Designing a nanobody against the addiction module toxin RelE

A protein surface that mixes greasy and acidic side chains poses a double problem. A binder must cover the nonpolar groups without stranding carboxylates away from water or a polar partner. The helical site considered here, on the addiction module toxin RelE from Coriobacteriales, had this character, with leucines, alanines and a tryptophan lying among aspartates and glutamates.

Target sequence: MHSCAVVYSPLALQDLDDIWDYIAVEQDNPAAAERIAEGILARIDLLSSFPESGTPLSSIYPLRSDYRFVVCGNYLAFYRFHQKVYIDRVLHRKRDYLQILLAK

Starting nanobody sequence: QVQLQESGGGLVQAGGSLRLSCAASEHTDSIRVMGWFRQAPGKEREFVAAISWSGGSTYYADSVKGRFTISRDNAKRTQYLQMSSLKPEDTAVYYCAAGLGETFSLIRGKADYWGQGTQVTVSS

In silico complex, binder last:
């Protein structure tokens, strides 16, 4: 059995906190916030065993990129796999995430 | 390594106030969230309050909302829990906690560092 490390970037951790704050505090719905946060974390945990299971960004858009993503309900977890899984961002699917990811 | 040291506990009458402090030793650059848990005799440890460095957001258990305020002094590497309108059911050992990951994990009790605890006793 082989599993690889999953490493969250500081921005990805901030994204998760922002998602929690929006649902639990601004929407006053802590039960939904817990369910959604747990779902996101659980989906990302699967990458430790299946690091290439996410969709390559280049398969959707005509661009050169080593980004992949996984779908977590209304959120996308963007990552790269280079011996480890590096979670770069967790963003709402309706945001302008290409600008956010590539403007760096 | 990070060491957390609580202070400010004690005996107080119902309706009174206390302020707990938790100082972090060195190497606090990676701490992303700090908070407080409490444990009454014969009960499981429960979440009280947390403060996130990302955005400065605060979080409270329903049982303490409106009565407790968590804050942080970055210059002193110290967090504070201001407790007001104290009730006998607030009697417990209060533990400082710190986390390296997202805030949700700390709220669920998955902290990376724990203090030794400070006793708060609220008399009727």
């Amino acid at each position: 059995m082989h599993s690889c490390a999953v490493v969250y970037s500081p921005l990805a951790l901030q994204d998760l906190d922002d998602i929690w704050d929006y649902i639990a505090v601004e929407q006053d719905n802590p039960a939904a916030a817990e369910r959604i946060a747990e779902g996101i974390l659980a989906r990302i945990d699967l990458l430790s065993s299946f690091p290439e299971s996410g969709t390559p960004l280049s398969s959707i858009y005509p661009l050169r990129s080593d980004y992949r993503f996984v779908v977590c309900g209304n959120y996308l977890a963007f990552y790269r796999f280079h011996q480890k899984v590096y979670i770069d961002r967790v963003l709402h699917r309706k945001r302008d995430y290409l600008q956010i990811l590539l403007a760096k | 390594q990070v060491q957390l040291q609580e202070s400010g506990g004690g005996l107080v009458q119902a309706g009174g106030s206390l302020r707990l402090s938790c100082a972090a030793s060195e190497h606090t650059d990676s701490i992303r969230v700090m908070g407080w848990f409490r444990q009454a005799p014969g009960k499981e440890r429960e979440f009280v309050a947390a403060i996130s460095w990302s955005g400065g957001s605060t979080y409270y258990a329903d049982s303490v909302k409106g009565r407790f305020t968590i804050s942080r002094d970055n210059a002193k590497r110290t967090q504070y829990l201001q407790m007001s309108s104290l009730k006998p059911e607030d009697t417990a050992v209060y533990y400082c906690a710190a986390g390296l990951g997202e805030t949700f994990s700390l709220i669920r009790g998955k902290a990376d560092y724990w203090g030794q605890g400070t006793q708060v006793t609220v008399s009727s």

Residues are numbered sequentially along each chain, not by an antibody scheme. All structures and effects on binding were computed, so they are reasonable guesses rather than measurements.

At the start, the binder's CDR1 placed Arg32 against the target's Leu13 and in a salt bridge with Asp17. In CDR2, Ser54 hydrogen-bonded to the target's Gln14, while Tyr59 met Trp20 and Asp21. CDR3 supplied Glu102, Phe104, Arg108 and Thr103, which hydrogen-bonded to the target's Asp17, partly through backbone. Each substitution was made in the binder, on the best design so far.

The first variant was Arg108→Tyr, which removed a CDR3 salt bridge to the target's Glu38. The substitution seemed to diminish predicted affinity greatly, and the starting design was kept. No reliable pose emerged, so the tyrosine's contacts could not be read. In this particular design, the charge pair may have helped hold the loop in place.

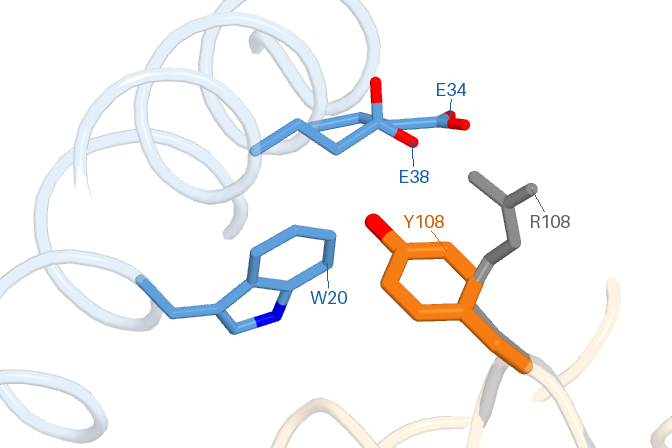
Arg108→Tyr laid onto the earlier pose near Trp20, Glu34 and Glu38, with the old side chain gray, the new one orange and target residues blue. Each close-up shows one of several predicted models, with close polar atoms joined by dashes; the text follows the consensus of the predictions, so the two can differ.

Phe104→Ile replaced a CDR3 ring that rested against the target's Trp20, Glu34, Ala37 and Glu38. By the prediction, this probably impaired binding severely, and it was dropped. The variant could not be placed with confidence. Isoleucine is hydrophobic too, but it is shorter and branches near the backbone, so it may have been unable to fill the same space.

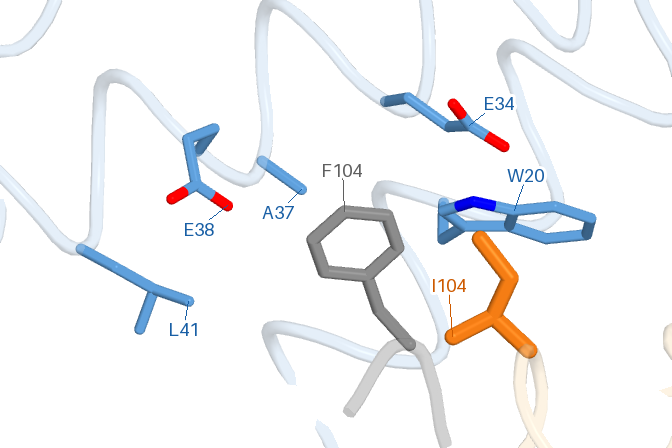
Phe104→Ile with the target's Trp20, Glu34, Ala37, Glu38 and Leu41.

Phe104→Trp put a larger ring system at that same contact with Trp20 and its neighbours. Computed against the starting design, the outcome was strongly negative for binding, and phenylalanine stayed. Again the pose was uncertain. Aromatic character alone was apparently insufficient, perhaps because the indole was too bulky.

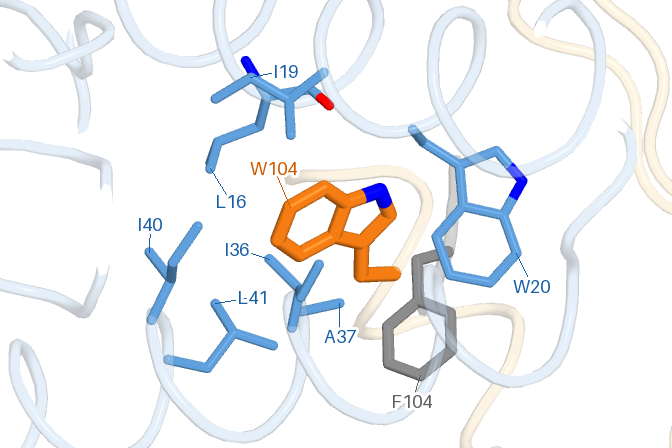
Phe104→Trp with target residues including Leu16, Trp20, Ala37 and Leu41.

Glu102→Pro changed a CDR3 residue that lay against the target's Leu16 and Leu41. This variant was expected to bind more tightly than the starting design, and it became the best design so far. Proline kept the contact with Leu16, though not with Leu41. It likely helped by taking a negative charge away from nonpolar side chains on an acidic surface, and its ring may also have stiffened the loop.

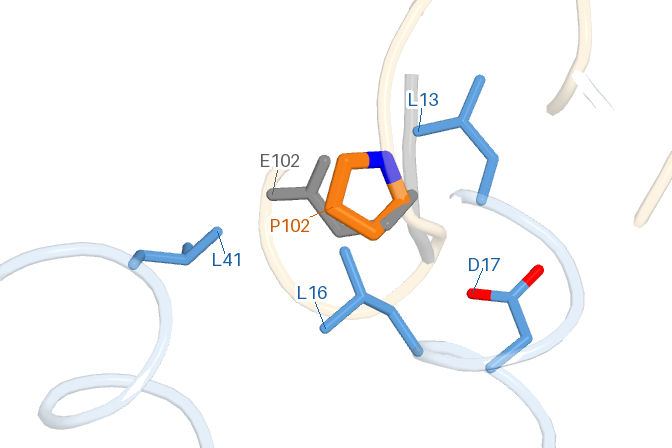
Glu102→Pro with the target's Leu13, Leu16, Asp17 and Leu41.

With Pro102 in place, Phe104→Met altered a side chain that now touched the target's Trp20, Ala37 and Leu41. In this variant, the modelled interaction was greatly weakened, and the substitution was discarded. There was no dependable pose to inspect. Methionine offers length, but a flexible chain is probably a poor stand-in for a rigid, flat ring.

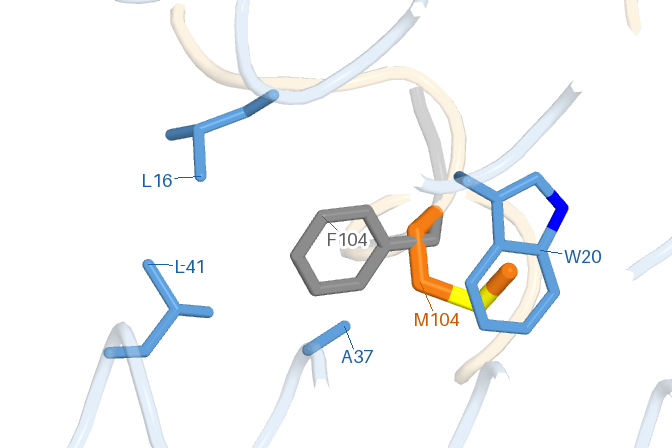
Phe104→Met laid onto the earlier pose, with the target's Leu16, Trp20, Ala37 and Leu41.

Phe104→Leu presented a branched aliphatic group to the same target residues. It seemed to reduce predicted affinity sharply and was not kept. This complex, too, was unresolved. Leucine often substitutes well for phenylalanine, so the result suggested that this patch was selective for shape as well as greasiness.

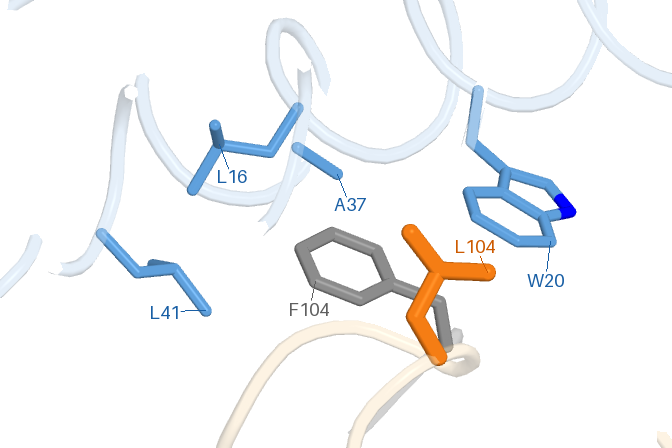
Phe104→Leu laid onto the earlier pose, with the target's Leu16, Trp20, Ala37 and Leu41.

Ser52→Arg lengthened a CDR2 residue that had no consistent contact with the target. In the model it probably improved binding, and it was carried forward with Pro102. The arginine lay against the target's Asp17 and formed salt bridges with both Asp17 and Asp21. These aspartates sit about one helical turn apart, and a long, positive side chain could reach both, which plausibly explained the gain in this design.

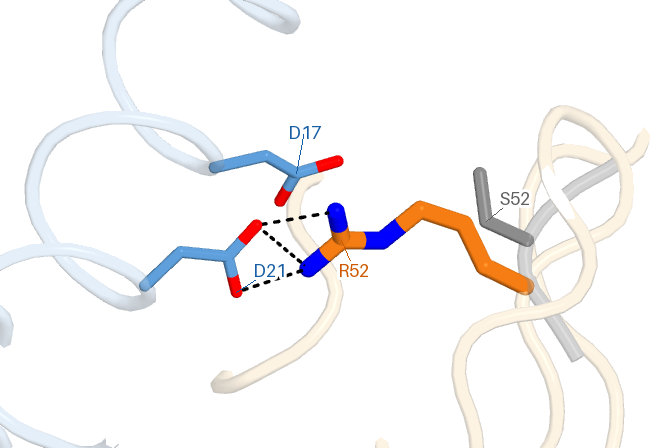
Ser52→Arg with the target's Asp17 and Asp21.

Phe104→Ile was then made alongside Pro102 and Arg52, where the ring still touched the target's Trp20, Ala37 and Leu41. Relative to the best design so far, the computed effect on binding was strongly negative, so phenylalanine remained. The binder shifted its pose, and isoleucine found no lasting contact. The ring therefore appeared to help set the position of the whole binder.

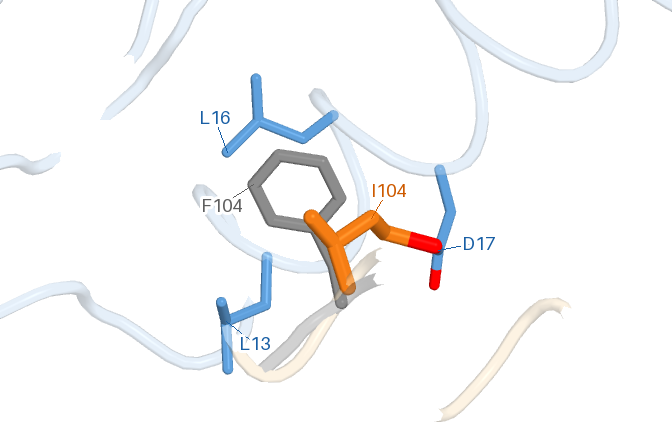
Phe104→Ile with the old binder laid onto the new pose, near the target's Leu13, Leu16 and Asp17.

Tyr59→Arg replaced a CDR2 residue that hydrogen-bonded to the target's Asp21. The variant was expected to bind less tightly than the best design so far and was set aside. Arginine leaned on Trp20 without forming a salt bridge to Asp21, while the binder's Pro102 gained contact with Leu13. A nearby carboxylate did not guarantee a charge pair, and the lost ring may have suited this spot better.

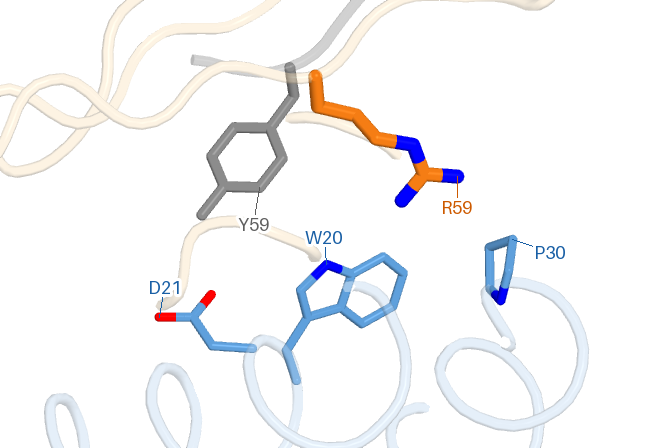
Tyr59→Arg with the target's Trp20, Asp21 and Pro30.

Arg108→Tyr was made again, now with Pro102 and Arg52 present and the arginine packed and salt-bridged against the target's Glu34 and Glu38. The predicted interaction was greatly strengthened, and this variant became the best design so far. Tyrosine packed against Trp20 and Glu34 and hydrogen-bonded to Trp20 and the backbone of Glu34. Elsewhere, the binder's Tyr59 gained contact with Trp20, Pro102 with Leu13, and Phe104 with Leu16.

Close packing and directed hydrogen bonds apparently outweighed the salt bridges. Since the same substitution had fared so badly in the starting design, Pro102, Arg52 or both had presumably made this arrangement accessible.

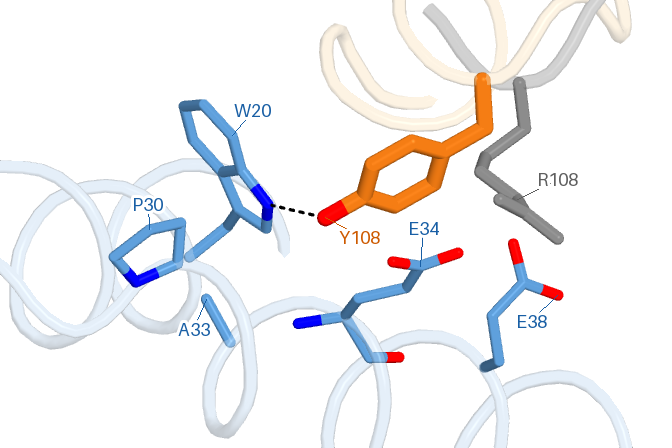
Arg108→Tyr with the target's Trp20, Pro30, Ala33, Glu34 and Glu38.

Ser105→Gly removed a CDR3 side chain that only grazed the target's Leu41. It seemed to lower predicted affinity a great deal, and serine was retained. Glycine made no persistent contact, and the binder's Tyr108 lost its hydrogen bond to the backbone of Glu34. The serine's own slight contact hardly explained so large an effect; glycine may have loosened the loop that carried Phe104 and Tyr108.

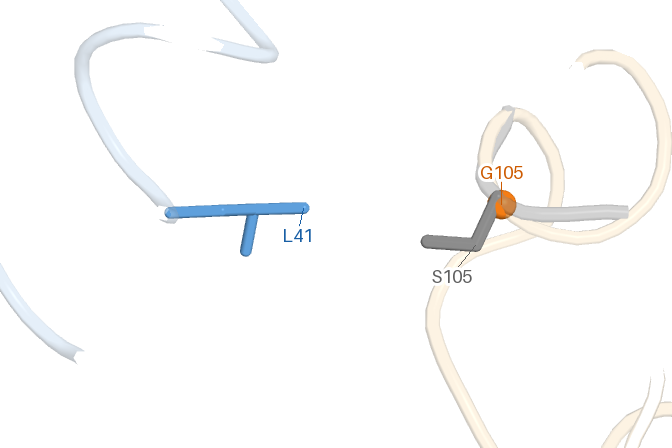
Ser105→Gly with the target's Leu41.

Tyr108→Lys put a positive charge in place of the ring that packed and hydrogen-bonded against the target's Trp20 and Glu34. This probably impaired binding in the model, so tyrosine stayed. Lysine formed salt bridges with Glu34 and Glu38, but the contacts with Trp20 at this position vanished, and the binder's Phe104 lost touch with Leu16. Exposed charge pairs, which compete with water, were likely worth less here than the tyrosine's fit.

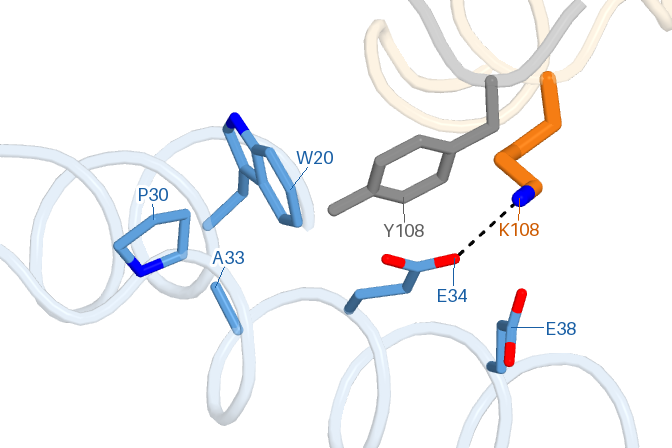
Tyr108→Lys with the target's Trp20, Pro30, Ala33, Glu34 and Glu38.

Tyr59→Lys changed a residue that now both rested on the target's Trp20 and hydrogen-bonded to Asp21. Against the best design so far, the computed result was strongly negative for binding, and it was rejected. Lysine held no stable contact. Although the binder's Thr103 gained packing against Asp17, Arg52 lost its salt bridge there, Ile107 lost contact with Trp20, and Tyr108 lost its hydrogen bond to Trp20. The ring at position 59 seemed to support its neighbours.

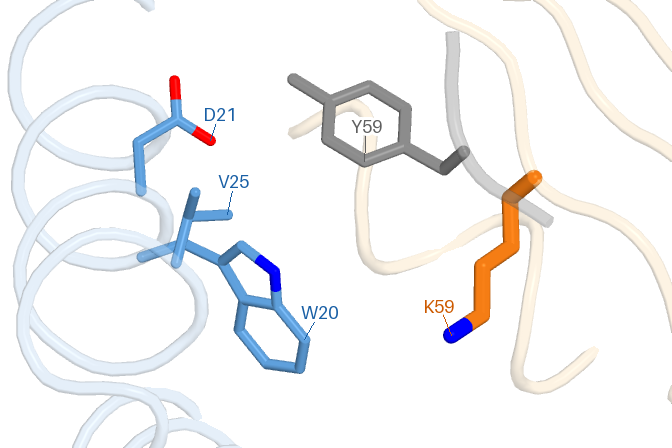
Tyr59→Lys with the target's Trp20, Asp21 and Val25.

Phe104→Arg introduced a charge where the ring sat among the target's Leu16, Trp20, Ala37 and Leu41. The variant was expected to bind far less tightly than the best design so far and went no further. No trustworthy pose was found. Burying a charge among nonpolar groups is costly, and arginine presumably also lacked the shape that the uncharged replacements had failed to match.

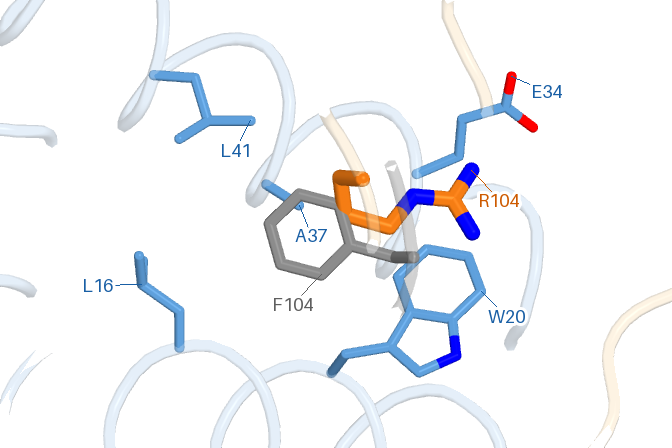
Phe104→Arg with the target's Leu16, Trp20, Glu34, Ala37 and Leu41.

Tyr59→Arg was repeated with Tyr108 present, removing the ring that met the target's Trp20 and Asp21. The modelled interaction was greatly weakened, and Tyr59 was kept. Arginine still touched Trp20, but the binder's Ile107 no longer did, and Tyr108 lost its hydrogen bond to that residue. The penalty may have been larger than before because more of the interface now depended on the arrangement around Trp20.

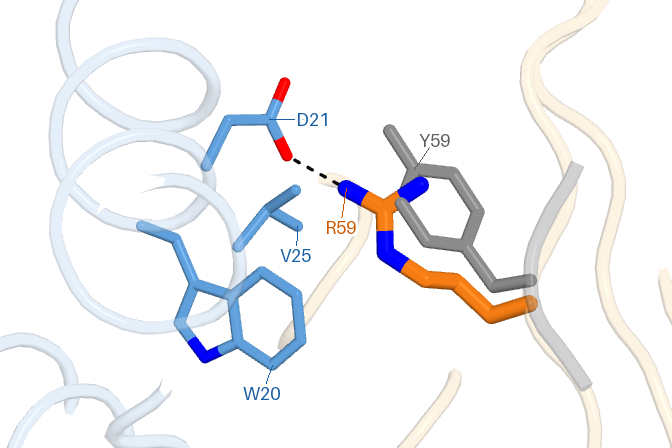
Tyr59→Arg with the target's Trp20, Asp21 and Val25.

Leu100→Met exchanged a CDR3 residue that just brushed the target's Leu13. It seemed to leave predicted affinity intact, and the best design so far was unchanged. Methionine made the same faint contact, as would be expected if this position lay at the margin of the interface.

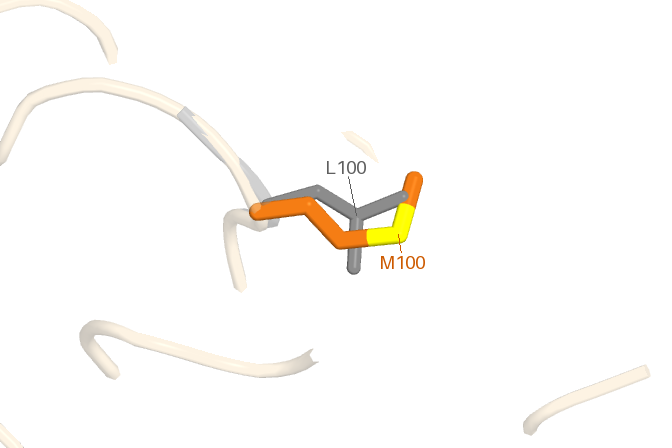
Leu100→Met, with no target residue close enough to be drawn.

Tyr59→Phe removed just the hydroxyl from the residue that touched the target's Trp20 and hydrogen-bonded to Asp21. It probably made little difference to computed binding and was not adopted. Phenylalanine stayed against Trp20 without the hydrogen bond. The binder's Pro102 gained contact with Leu41 and Thr103 with Asp17, while Arg52 lost its packing and salt bridge with Asp17. Taken with the lysine and arginine variants, this suggested that the ring mattered more than the hydroxyl.

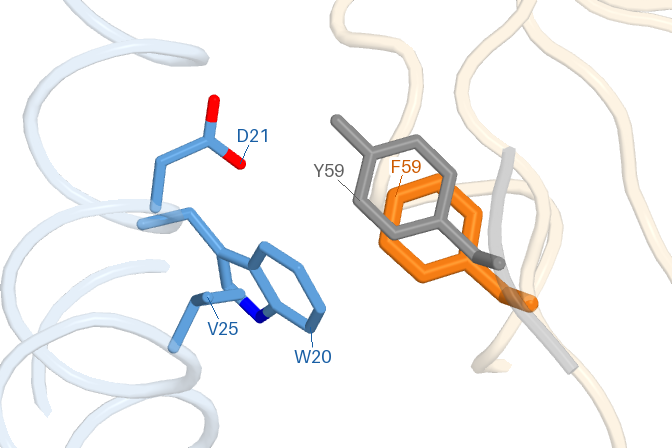
Tyr59→Phe with the target's Trp20, Asp21 and Val25.

Arg52→Thr shortened the residue that packed against the target's Asp17 and salt-bridged to Asp17 and Asp21. The computed outcome was essentially flat for binding, and Arg52 remained. Threonine made no regular contact with the target. The salt bridges that had seemed useful earlier thus appeared dispensable, perhaps because Tyr108 now secured the interface.

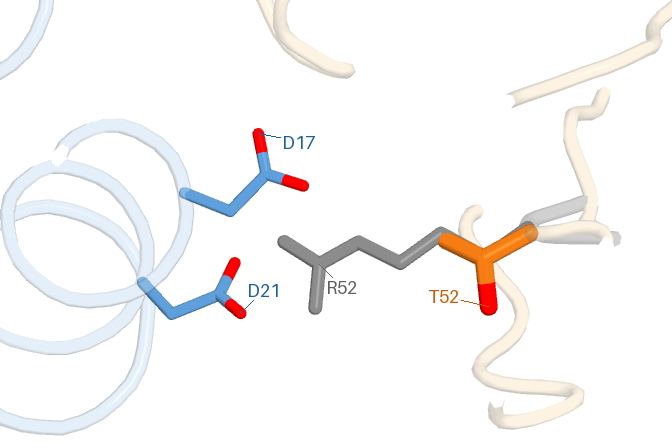
Arg52→Thr with the target's Asp17 and Asp21.

The best design overall carried Ser52→Arg, Glu102→Pro and Arg108→Tyr. It was predicted to bind far better than the starting design, with a confidently modelled interface.

Final sequence: QVQLQESGGGLVQAGGSLRLSCAASEHTDSIRVMGWFRQAPGKEREFVAAIRWSGGSTYYADSVKGRFTISRDNAKRTQYLQMSSLKPEDTAVYYCAAGLGPTFSLIYGKADYWGQGTQVTVSS

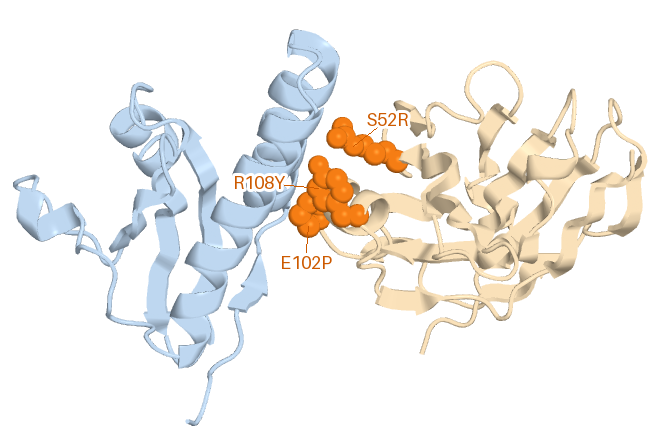
The whole final complex, with the target pale blue, the binder pale orange and the side chains that differ from the start as orange spheres.

For this target, the predictions favored aromatic packing around its Trp20. Binder position 104 needed phenylalanine against the target's Leu16, Trp20, Ala37 and Leu41, and every replacement tried fared far worse. Position 59 called for a ring, either tyrosine or phenylalanine. Position 108 favored tyrosine, which joined Trp20 to Glu34, but only after the earlier substitutions were in place. Proline suited position 102 beside the target's leucines, and Ile107 added to the packing on Trp20.

On the polar side, the binder's Arg32 and Thr103 engaged the target's Asp17, although neither was varied. Arginine at 52 helped when introduced but later could give way to threonine, and position 100 accepted leucine or methionine. The predictions argued against glutamate at 102, glycine at 105, and trading any of the interface rings for a positive charge, however inviting the target's acidic residues looked.